User: The target is a bacterial HicB-like antitoxin domain-containing protein: MSYQINIVIEEDNDGFYAYCPQLEGCQSQGDSLEEAKQNINEAVELYIETLSEEEKQSLLQKKVTSAAARK
The starting design is a 93-residue minibinder: MSKAQREERARHMLELADANEELLTRILNDLIKEAKTKELLNALKKAKKAVADLYKELKKIIEDPNGDRKKGFQEELKIMKVVKNLQEQVKNQ

Predicted structure:
């Protein structure tokens, strides 16, 4: 079992904003690119852990086009 | 970033915050239906209020140009851990 989870990270004036388009509500912020990656990965893991088995199965069936370069 | 770009990002952050608040509230409402002890029921109701209070503050942080968004999202993560722990407690009751 594996999830294909895409992460978008966008630089801004306050650091780096990160979110996961496949997981509505999953977002984070970091002071560096590495911190933002760590924070969003932790958020993604916890978000998936709160989902029902039915919701997790829905993620296995989804394919998401990368949302990179949204600027 | 331009003012317009900051406002668009804030709107996106607010949309995602609303979505996560809705998710956590739904989970807590379902757990309240399943709780069999007064202690679990009280903890779930307290968590439901804490979620509402957290998202009220998070939205203020997101809307404030000087708001500490990293801290806001860290607090959101903490509340998600609380909800996850309560899910386990109800599962194991």
């Amino acid at each position: 079992m594996s999830y294909q989870i895409n992460i978008v990270i966008e630089e801004d004036n306050d650091g780096f904003y990160a979110y996961c388009p496949q997981l509505e509500g999953c977002q984070s912020q970091g002071d560096s690119l590495e911190e933002a990656k760590q924070n969003i990965n932790e958020a993604v893991e916890l978000y998936i852990e709160t989902l029902s088995e039915e919701e997790k199965q829905s993620l296995l069936q989804k394919k998401v086009t990368s949302a990179a370069a949204r600027k | 970033m331009s003012k317009a770009q900051r406002e668009e990002r804030a709107r996106h952050m607010l949309e995602l915050a609303d979505a996560n608040e809705e998710l956590l509230t739904r989970i807590l409402n379902d757990l309240i239906k399943e709780a069999k002890t007064k202690e679990l029921l009280n903890a779930l109701k307290k968590a439901k209020k804490a979620v509402a209070d957290l998202y009220k503050e998070l939205k203020k942080i997101i809307e404030d140009p000087n708001g500490d968004r990293k801290k806001g999202f860290q607090e959101e993560l903490k509340i998600m851990k609380v909800v996850k722990n309560l899910q386990e407690q109800v599962k194991n009751q």
Where do they meet?

Advisor: Binder helix 1 runs from the target's acidic Glu10 and Asp12, past its Tyr17 and Tyr19, toward its Tyr47. Binder helix 3 covers the target's Gln27–Gln29 strand and the target helix bearing Glu42, Leu46 and Thr50. All structures and outcomes here are computed predictions, not measurements.

User: Is binding worse or better with Phe73Trp + Met80Ile in the binder?

Advisor: Far worse, as predicted. Originally, Phe73 lies against the target strand and Met80 against target Leu46 and Tyr47. The mutant cannot be placed reliably on the target, so contacts cannot explain the loss.

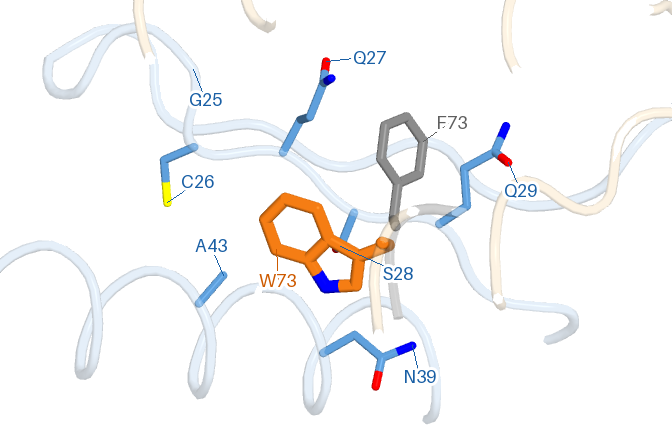
Phe73Trp near target Gln27, Ser28 and Gln29, with the old side chain gray, the new one orange and target residues blue. Only one of the repeated predictions is pictured each time, with dashes for its possible hydrogen bonds; the text goes by what most predictions agree on, which may be fewer bonds.

User: Tell me whether Asn20Gln + Leu77Ile binds better or worse than the starting design.

Advisor: Better, by prediction, and both mutations carry forward. Gln20 keeps the contact with target Gly25 and also reaches target Tyr47, while Ile77 meets target Glu42, Ala43 and Leu46 as leucine does. Binder Lys84 gains a salt bridge to target Glu49. Glutamine's extra length may help, but neither mutation is tested alone.

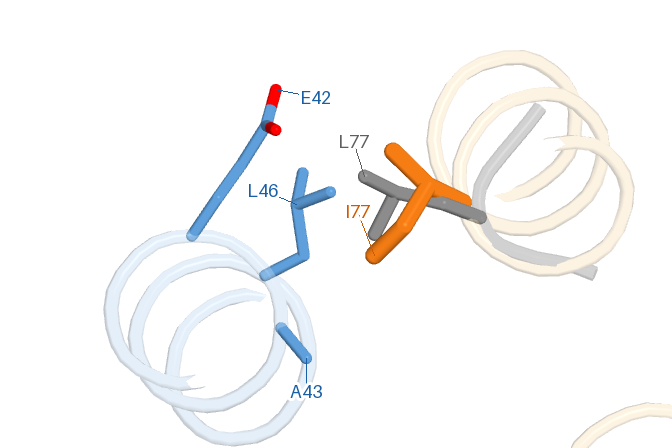
Leu77Ile beside target Glu42, Ala43 and Leu46.

User: Does Ile77Ala + Lys81Gln reduce this new design's affinity?

Advisor: Yes, predicted affinity decreases. Ile77's packing and Lys81's salt bridge to target Glu42 disappear, and both replacements only graze target Leu46. Lost hydrophobic bulk, lost charge or both could be responsible.

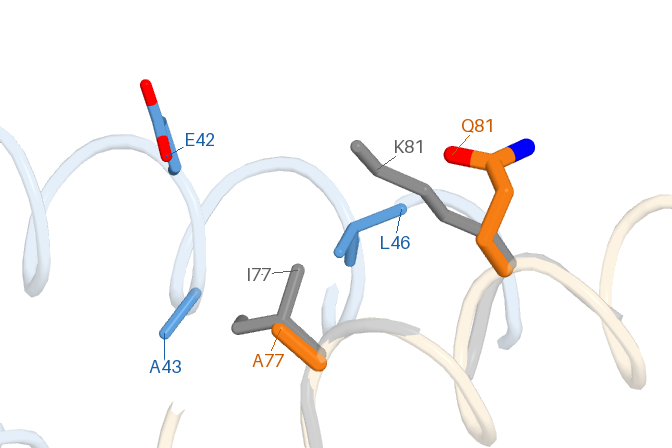
Ile77Ala + Lys81Gln facing target Glu42, Ala43 and Leu46.

User: With Arg9Gly + His12Ile, would the complex be more or less stable?

Advisor: Much less stable, in the model. Arg9 forms salt bridges with target Glu10 and Asp12, whereas glycine makes no lasting contact. His12 rests against target Tyr17 and Tyr19, whereas isoleucine just brushes the former. Two neighboring holds loosen together.

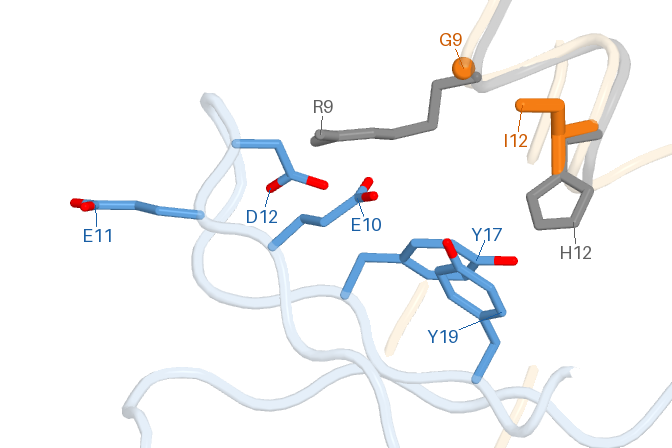
Arg9Gly + His12Ile near target Glu10, Asp12, Tyr17 and Tyr19.

User: Is binding worse or better with Leu16His + Lys81Glu?

Advisor: Predicted binding is worse. His16 retains leucine's contacts and adds a hydrogen bond to the backbone of target Gly25. Glu81 still touches target Leu46 but loses the salt bridge to target Glu42. Bringing like charges together plausibly outweighs the new bond.

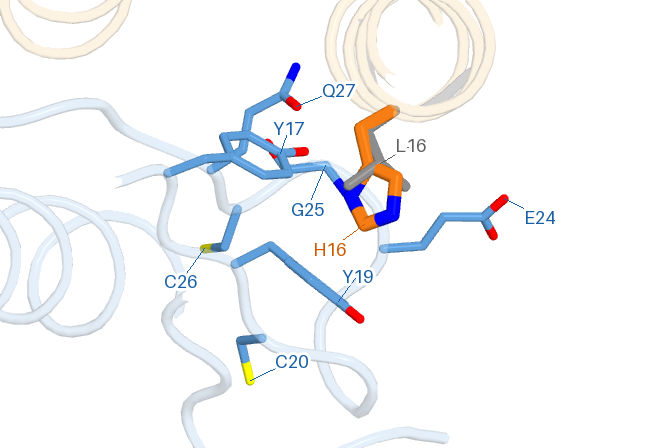
Leu16His among target Tyr19, Gly25 and Gln27.

User: Does Arg9Met + Leu16Ala bind better or worse than the best design so far?

Advisor: Neither; modelled binding is about equal, and ties are not carried forward. Met9 loses the salt bridges but lies along target Glu10, Asp12 and Tyr17, while Ala16 still meets target Gly25 and Gln27. Packing by a long, flexible side chain may substitute for charge at position 9.

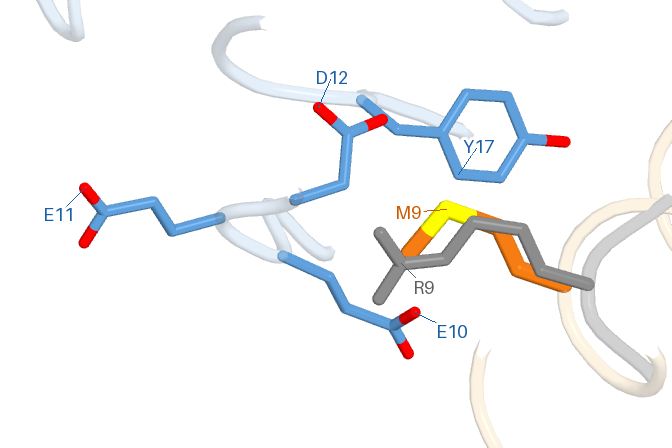
Arg9Met beside target Glu10, Asp12 and Tyr17.

User: Does Arg9Tyr + Glu76Val reduce affinity?

Advisor: Yes, computed affinity drops sharply. Tyr9 hydrogen-bonds to target Glu10 but gives up both salt bridges and the contact with target Asp12. Val76 loses glutamate's faint contact with target Gly25 and Gln27. A rigid ring may fit position 9 poorly, though valine, a weak helix former, could contribute.

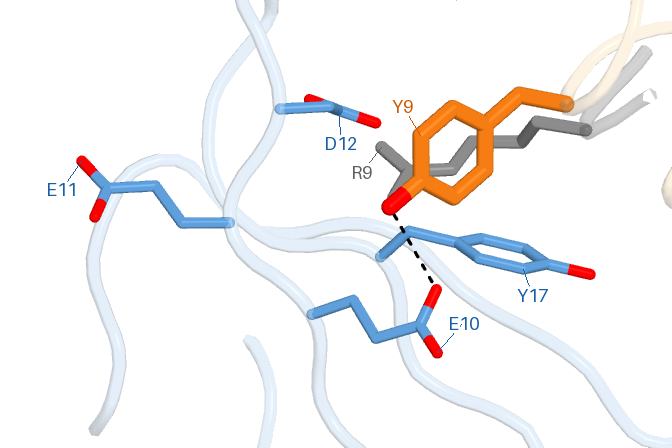
Arg9Tyr beside target Glu10, Asp12 and Tyr17.

User: Would Ala19Gly + Ile27Leu make the complex more or less stable?

Advisor: Less stable, the prediction says. Leu27 sits more firmly against target Thr50, but binder Gln87 loses its hydrogen bond there, and Gly19 retains little of alanine's contact with target Glu24. Glycine may also loosen helix 1.

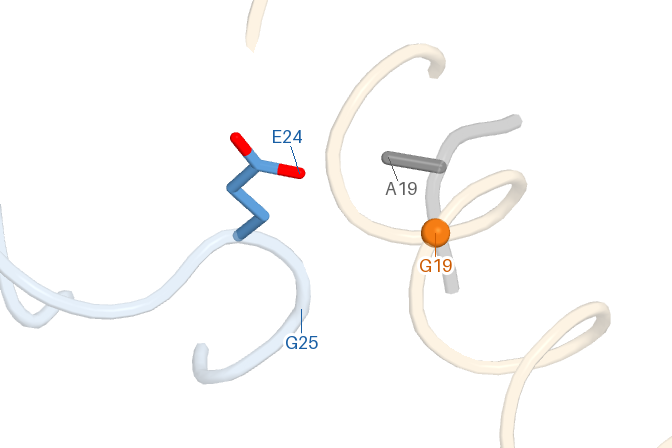
Ala19Gly next to target Glu24 and Gly25.

User: Is binding worse or better with Arg9Pro + Arg69Tyr?

Advisor: It is predicted to be far worse. Arg9 pairs with the target's acidic patch, while Arg69 only skims target Asp14 and Gln29. The mutant yields no trustworthy arrangement to inspect, but proline lacks a backbone amide hydrogen and could disrupt helix 1.

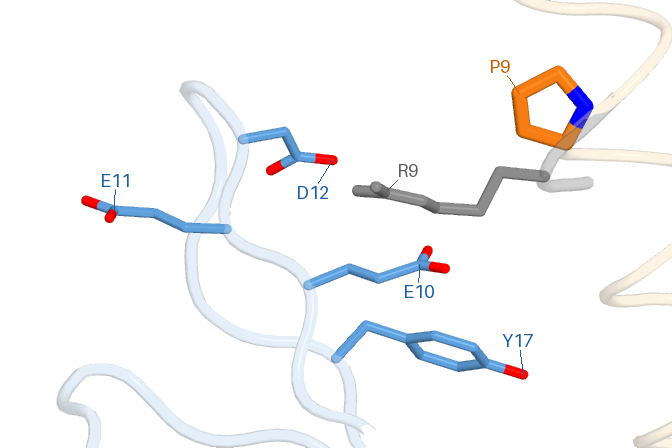
Arg9Pro near target Glu10, Asp12 and Tyr17.

User: Tell me whether Ala10Thr + Leu23Arg binds better or worse than the best design so far.

Advisor: Better, in the prediction, so both mutations are kept. Arg23 preserves leucine's packing against target Tyr47 and adds a hydrogen bond to target Thr50, suiting its long stem and polar tip. Position 10 makes no consistent contact before or after, so Arg23 is the likelier contributor.

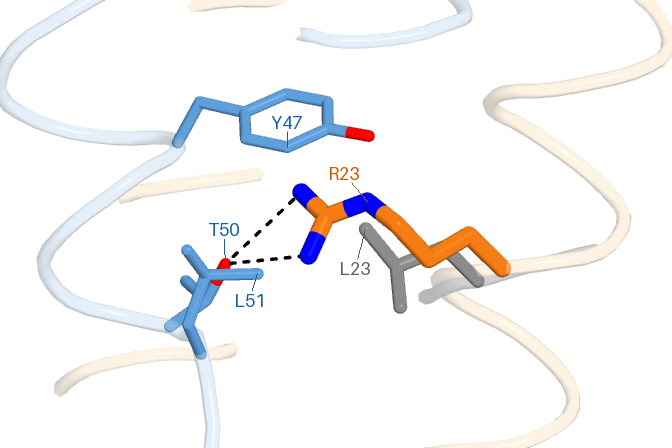
Leu23Arg beside target Tyr47, Thr50 and Leu51.

User: Does adding Arg9Gln + Pro65Leu reduce affinity?

Advisor: No, predicted affinity holds steady. Gln9 replaces the salt bridges to target Glu10 and Asp12 with hydrogen bonds and stays against target Tyr17, again suggesting that charge is optional. In a binder loop, Leu65 loses only a marginal contact with target Asp14.

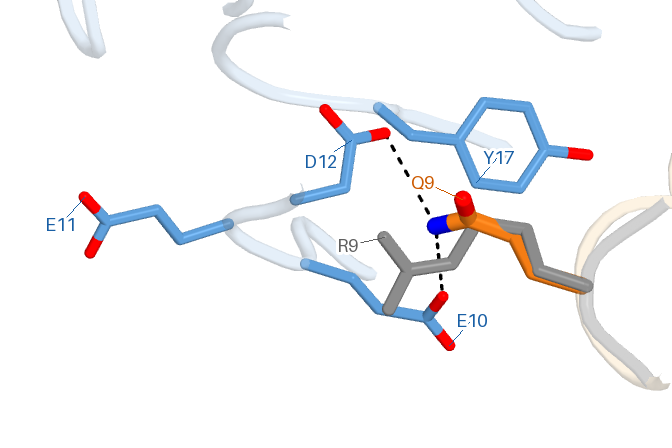
Arg9Gln beside target Glu10, Asp12 and Tyr17.

User: With Leu16Gln + Phe73Leu, would the complex be more or less stable?

Advisor: About equally stable, as modelled. Gln16 trades contact with target Tyr19 for a hydrogen bond to the backbone of target Gly25. Leu73 covers target Gln27, Ser28 and Gln29 as phenylalanine does, so an aromatic ring seems unnecessary.

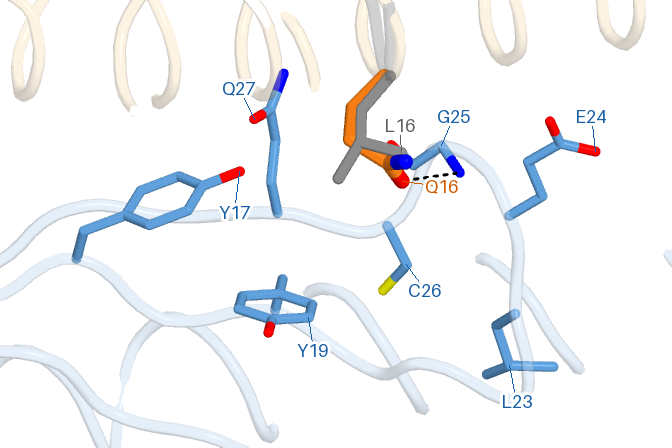
Leu16Gln among target Tyr19, Gly25 and Gln27.

User: Is binding worse or better with Met13Phe + Gln87Met?

Advisor: Worse, by prediction. Phe13 keeps methionine's contacts with target Tyr17 and Gln27. Met87 still touches target Thr50 but cannot reproduce glutamine's hydrogen bond to its backbone. That may be the cost, although the bulkier Phe13 cannot be excluded.

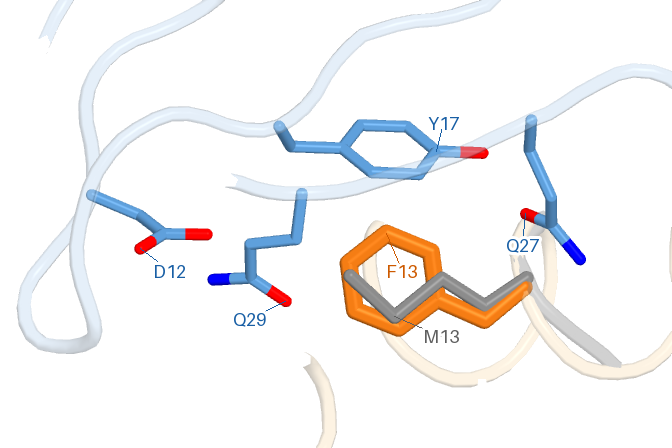
Met13Phe near target Tyr17 and Gln27.

User: Does Gln20Ser + Arg23Leu bind better or worse than the best design so far?

Advisor: Computed binding is worse. Ser20 hydrogen-bonds to the backbone of target Gly25 but no longer reaches target Tyr47. Leu23 lies against target Tyr47 and Leu51 without arginine's bond to target Thr50. Longer polar side chains seem to suit this pair of positions.

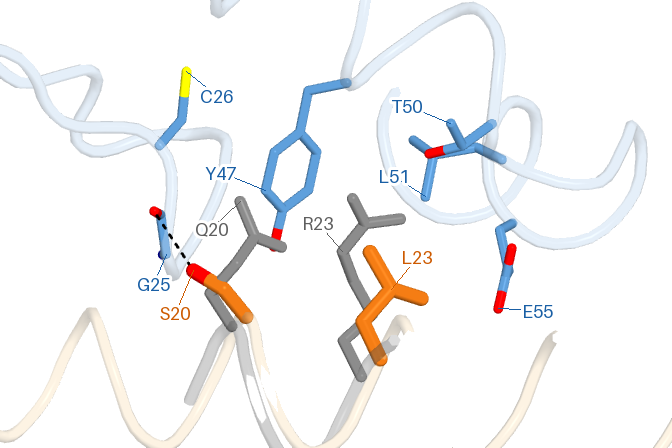
Gln20Ser + Arg23Leu near target Gly25, Tyr47, Thr50 and Leu51.

User: Does His12Trp + Phe73Gln reduce affinity?

Advisor: Yes, expected affinity falls steeply. Trp12 touches target Tyr17 as well as histidine's partner, target Tyr19. Gln73 hydrogen-bonds to the target strand but gives up packing against its Gln27 and Gln29, and binder Lys70 loses packing nearby. The strand may prefer a hydrophobic cover, though tryptophan's bulk could also hurt.

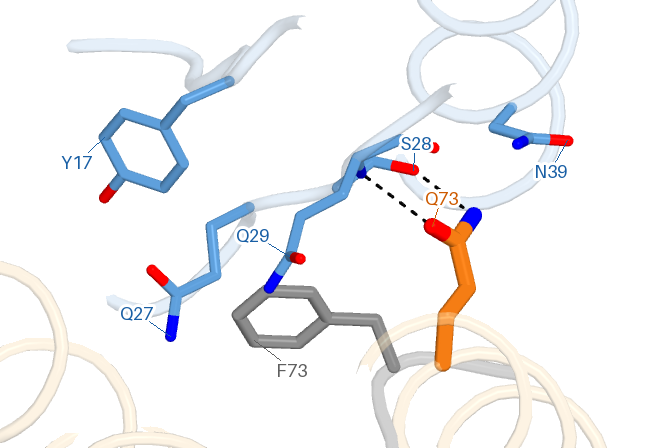
Phe73Gln beside target Gln27, Ser28, Gln29 and Asn39.

User: Would Phe73Glu + Lys84Arg make the complex more or less stable?

Advisor: Less stable, in the model. Arg84 keeps lysine's contacts with target Glu49. Glu73 hydrogen-bonds to target Ser28 but leaves target Gln27 and Gln29, and binder Lys70 again loses packing. The repetition points to polarity at position 73 as the likely problem.

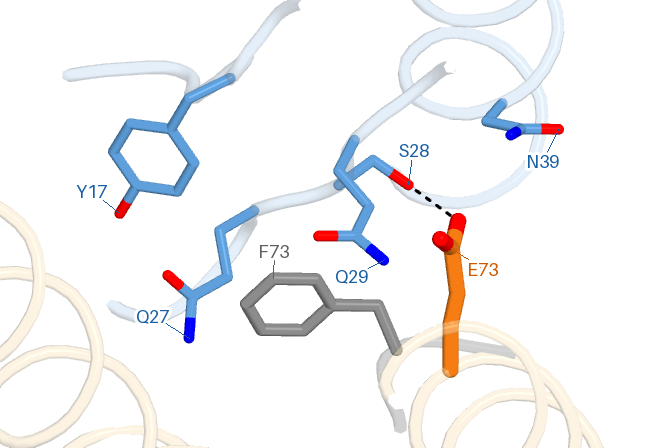
Phe73Glu beside target Gln27, Ser28, Gln29 and Asn39.

User: Is binding worse or better with Leu16Lys + Arg23Leu?

Advisor: The prediction is worse. Lys16 retains leucine's contacts and adds hydrogen bonds to the target backbone around Glu24, yet binder position 23 loses its bond to target Thr50. Both mutants that restore leucine there fare worse, which supports a role for arginine without isolating it.

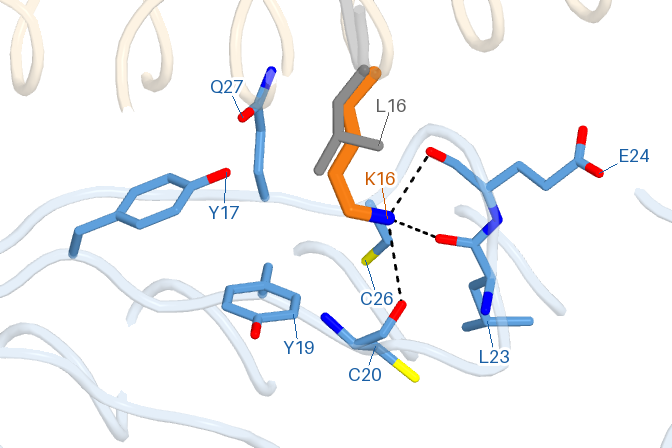
Leu16Lys among target Tyr19, Cys20, Leu23, Glu24 and Gln27.

User: Tell me whether Leu16Arg + Lys70Ile binds better or worse than the best design so far.

Advisor: Neither; predicted binding is about equal. Arg16 keeps leucine's packing and adds a hydrogen bond to target Tyr17. Ile70 gives up salt bridges to target Asp31 and Glu35 but rests along target Gln29, Gly30 and Asp31. Either those bridges matter little or the new contacts compensate.

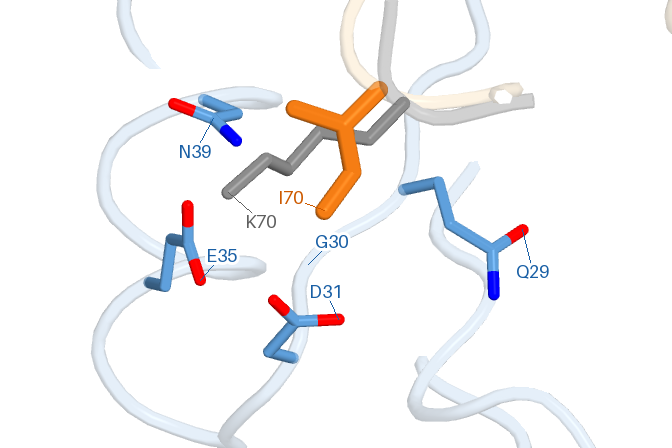
Lys70Ile near target Gln29, Gly30, Asp31 and Glu35.

User: Does Ala19Gln + Phe73Leu reduce affinity?

Advisor: No, modelled affinity seems steady. Gln19 stays against target Glu24 and adds a hydrogen bond to the backbone of target Gly25, with no evident net benefit. Leu73 again preserves phenylalanine's contacts along the strand.

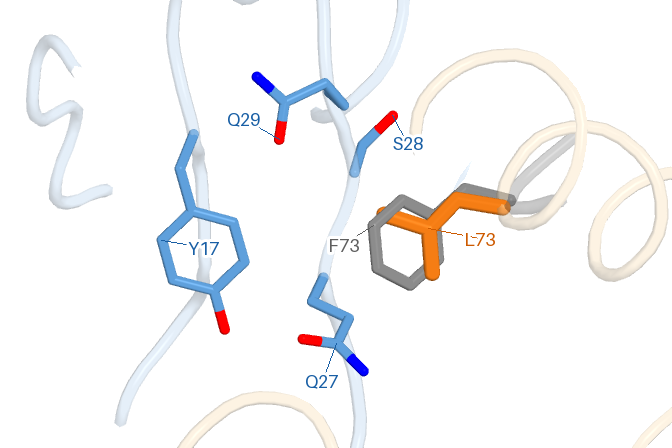
Phe73Leu against target Gln27, Ser28 and Gln29.

User: Which design is best overall?

Advisor: The one carrying Ala10Thr + Asn20Gln + Leu23Arg + Leu77Ile, predicted to bind far better than the start: MSKAQREERTRHMLELADAQEERLTRILNDLIKEAKTKELLNALKKAKKAVADLYKELKKIIEDPNGDRKKGFQEEIKIMKVVKNLQEQVKNQ

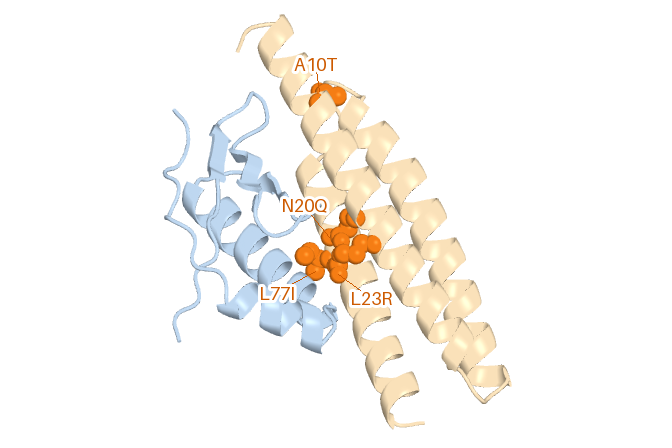
The whole final complex, with the target pale blue, the binder pale orange and side chains that differ from the start as orange spheres.

User: What does this target want from a binder?

Advisor: The mutations come in pairs, so preferences at single positions are inferences. On binder helix 1, the predictions favor a long, flexible residue at 9 against the target's acidic patch, with arginine, methionine and glutamine all serving. They also favor Gln20 and Arg23, which together reach target Tyr47 and Thr50. Position 16 accepts varied side chains, but extra hydrogen bonds there bring no clear gain.

On binder helix 3, they favor phenylalanine or leucine at 73 over the target strand, hydrophobic bulk such as isoleucine at 77, positive Lys81 opposite target Glu42, and a hydrogen-bond donor such as Gln87 for the backbone of target Thr50.

They argue against glycine, proline or tyrosine at 9, glycine at 19, tryptophan or polar residues at 73, alanine at 77, and removing or reversing the charge at 81. Replacing His12 also calls for caution, since both mutants that do so are predicted to bind far worse.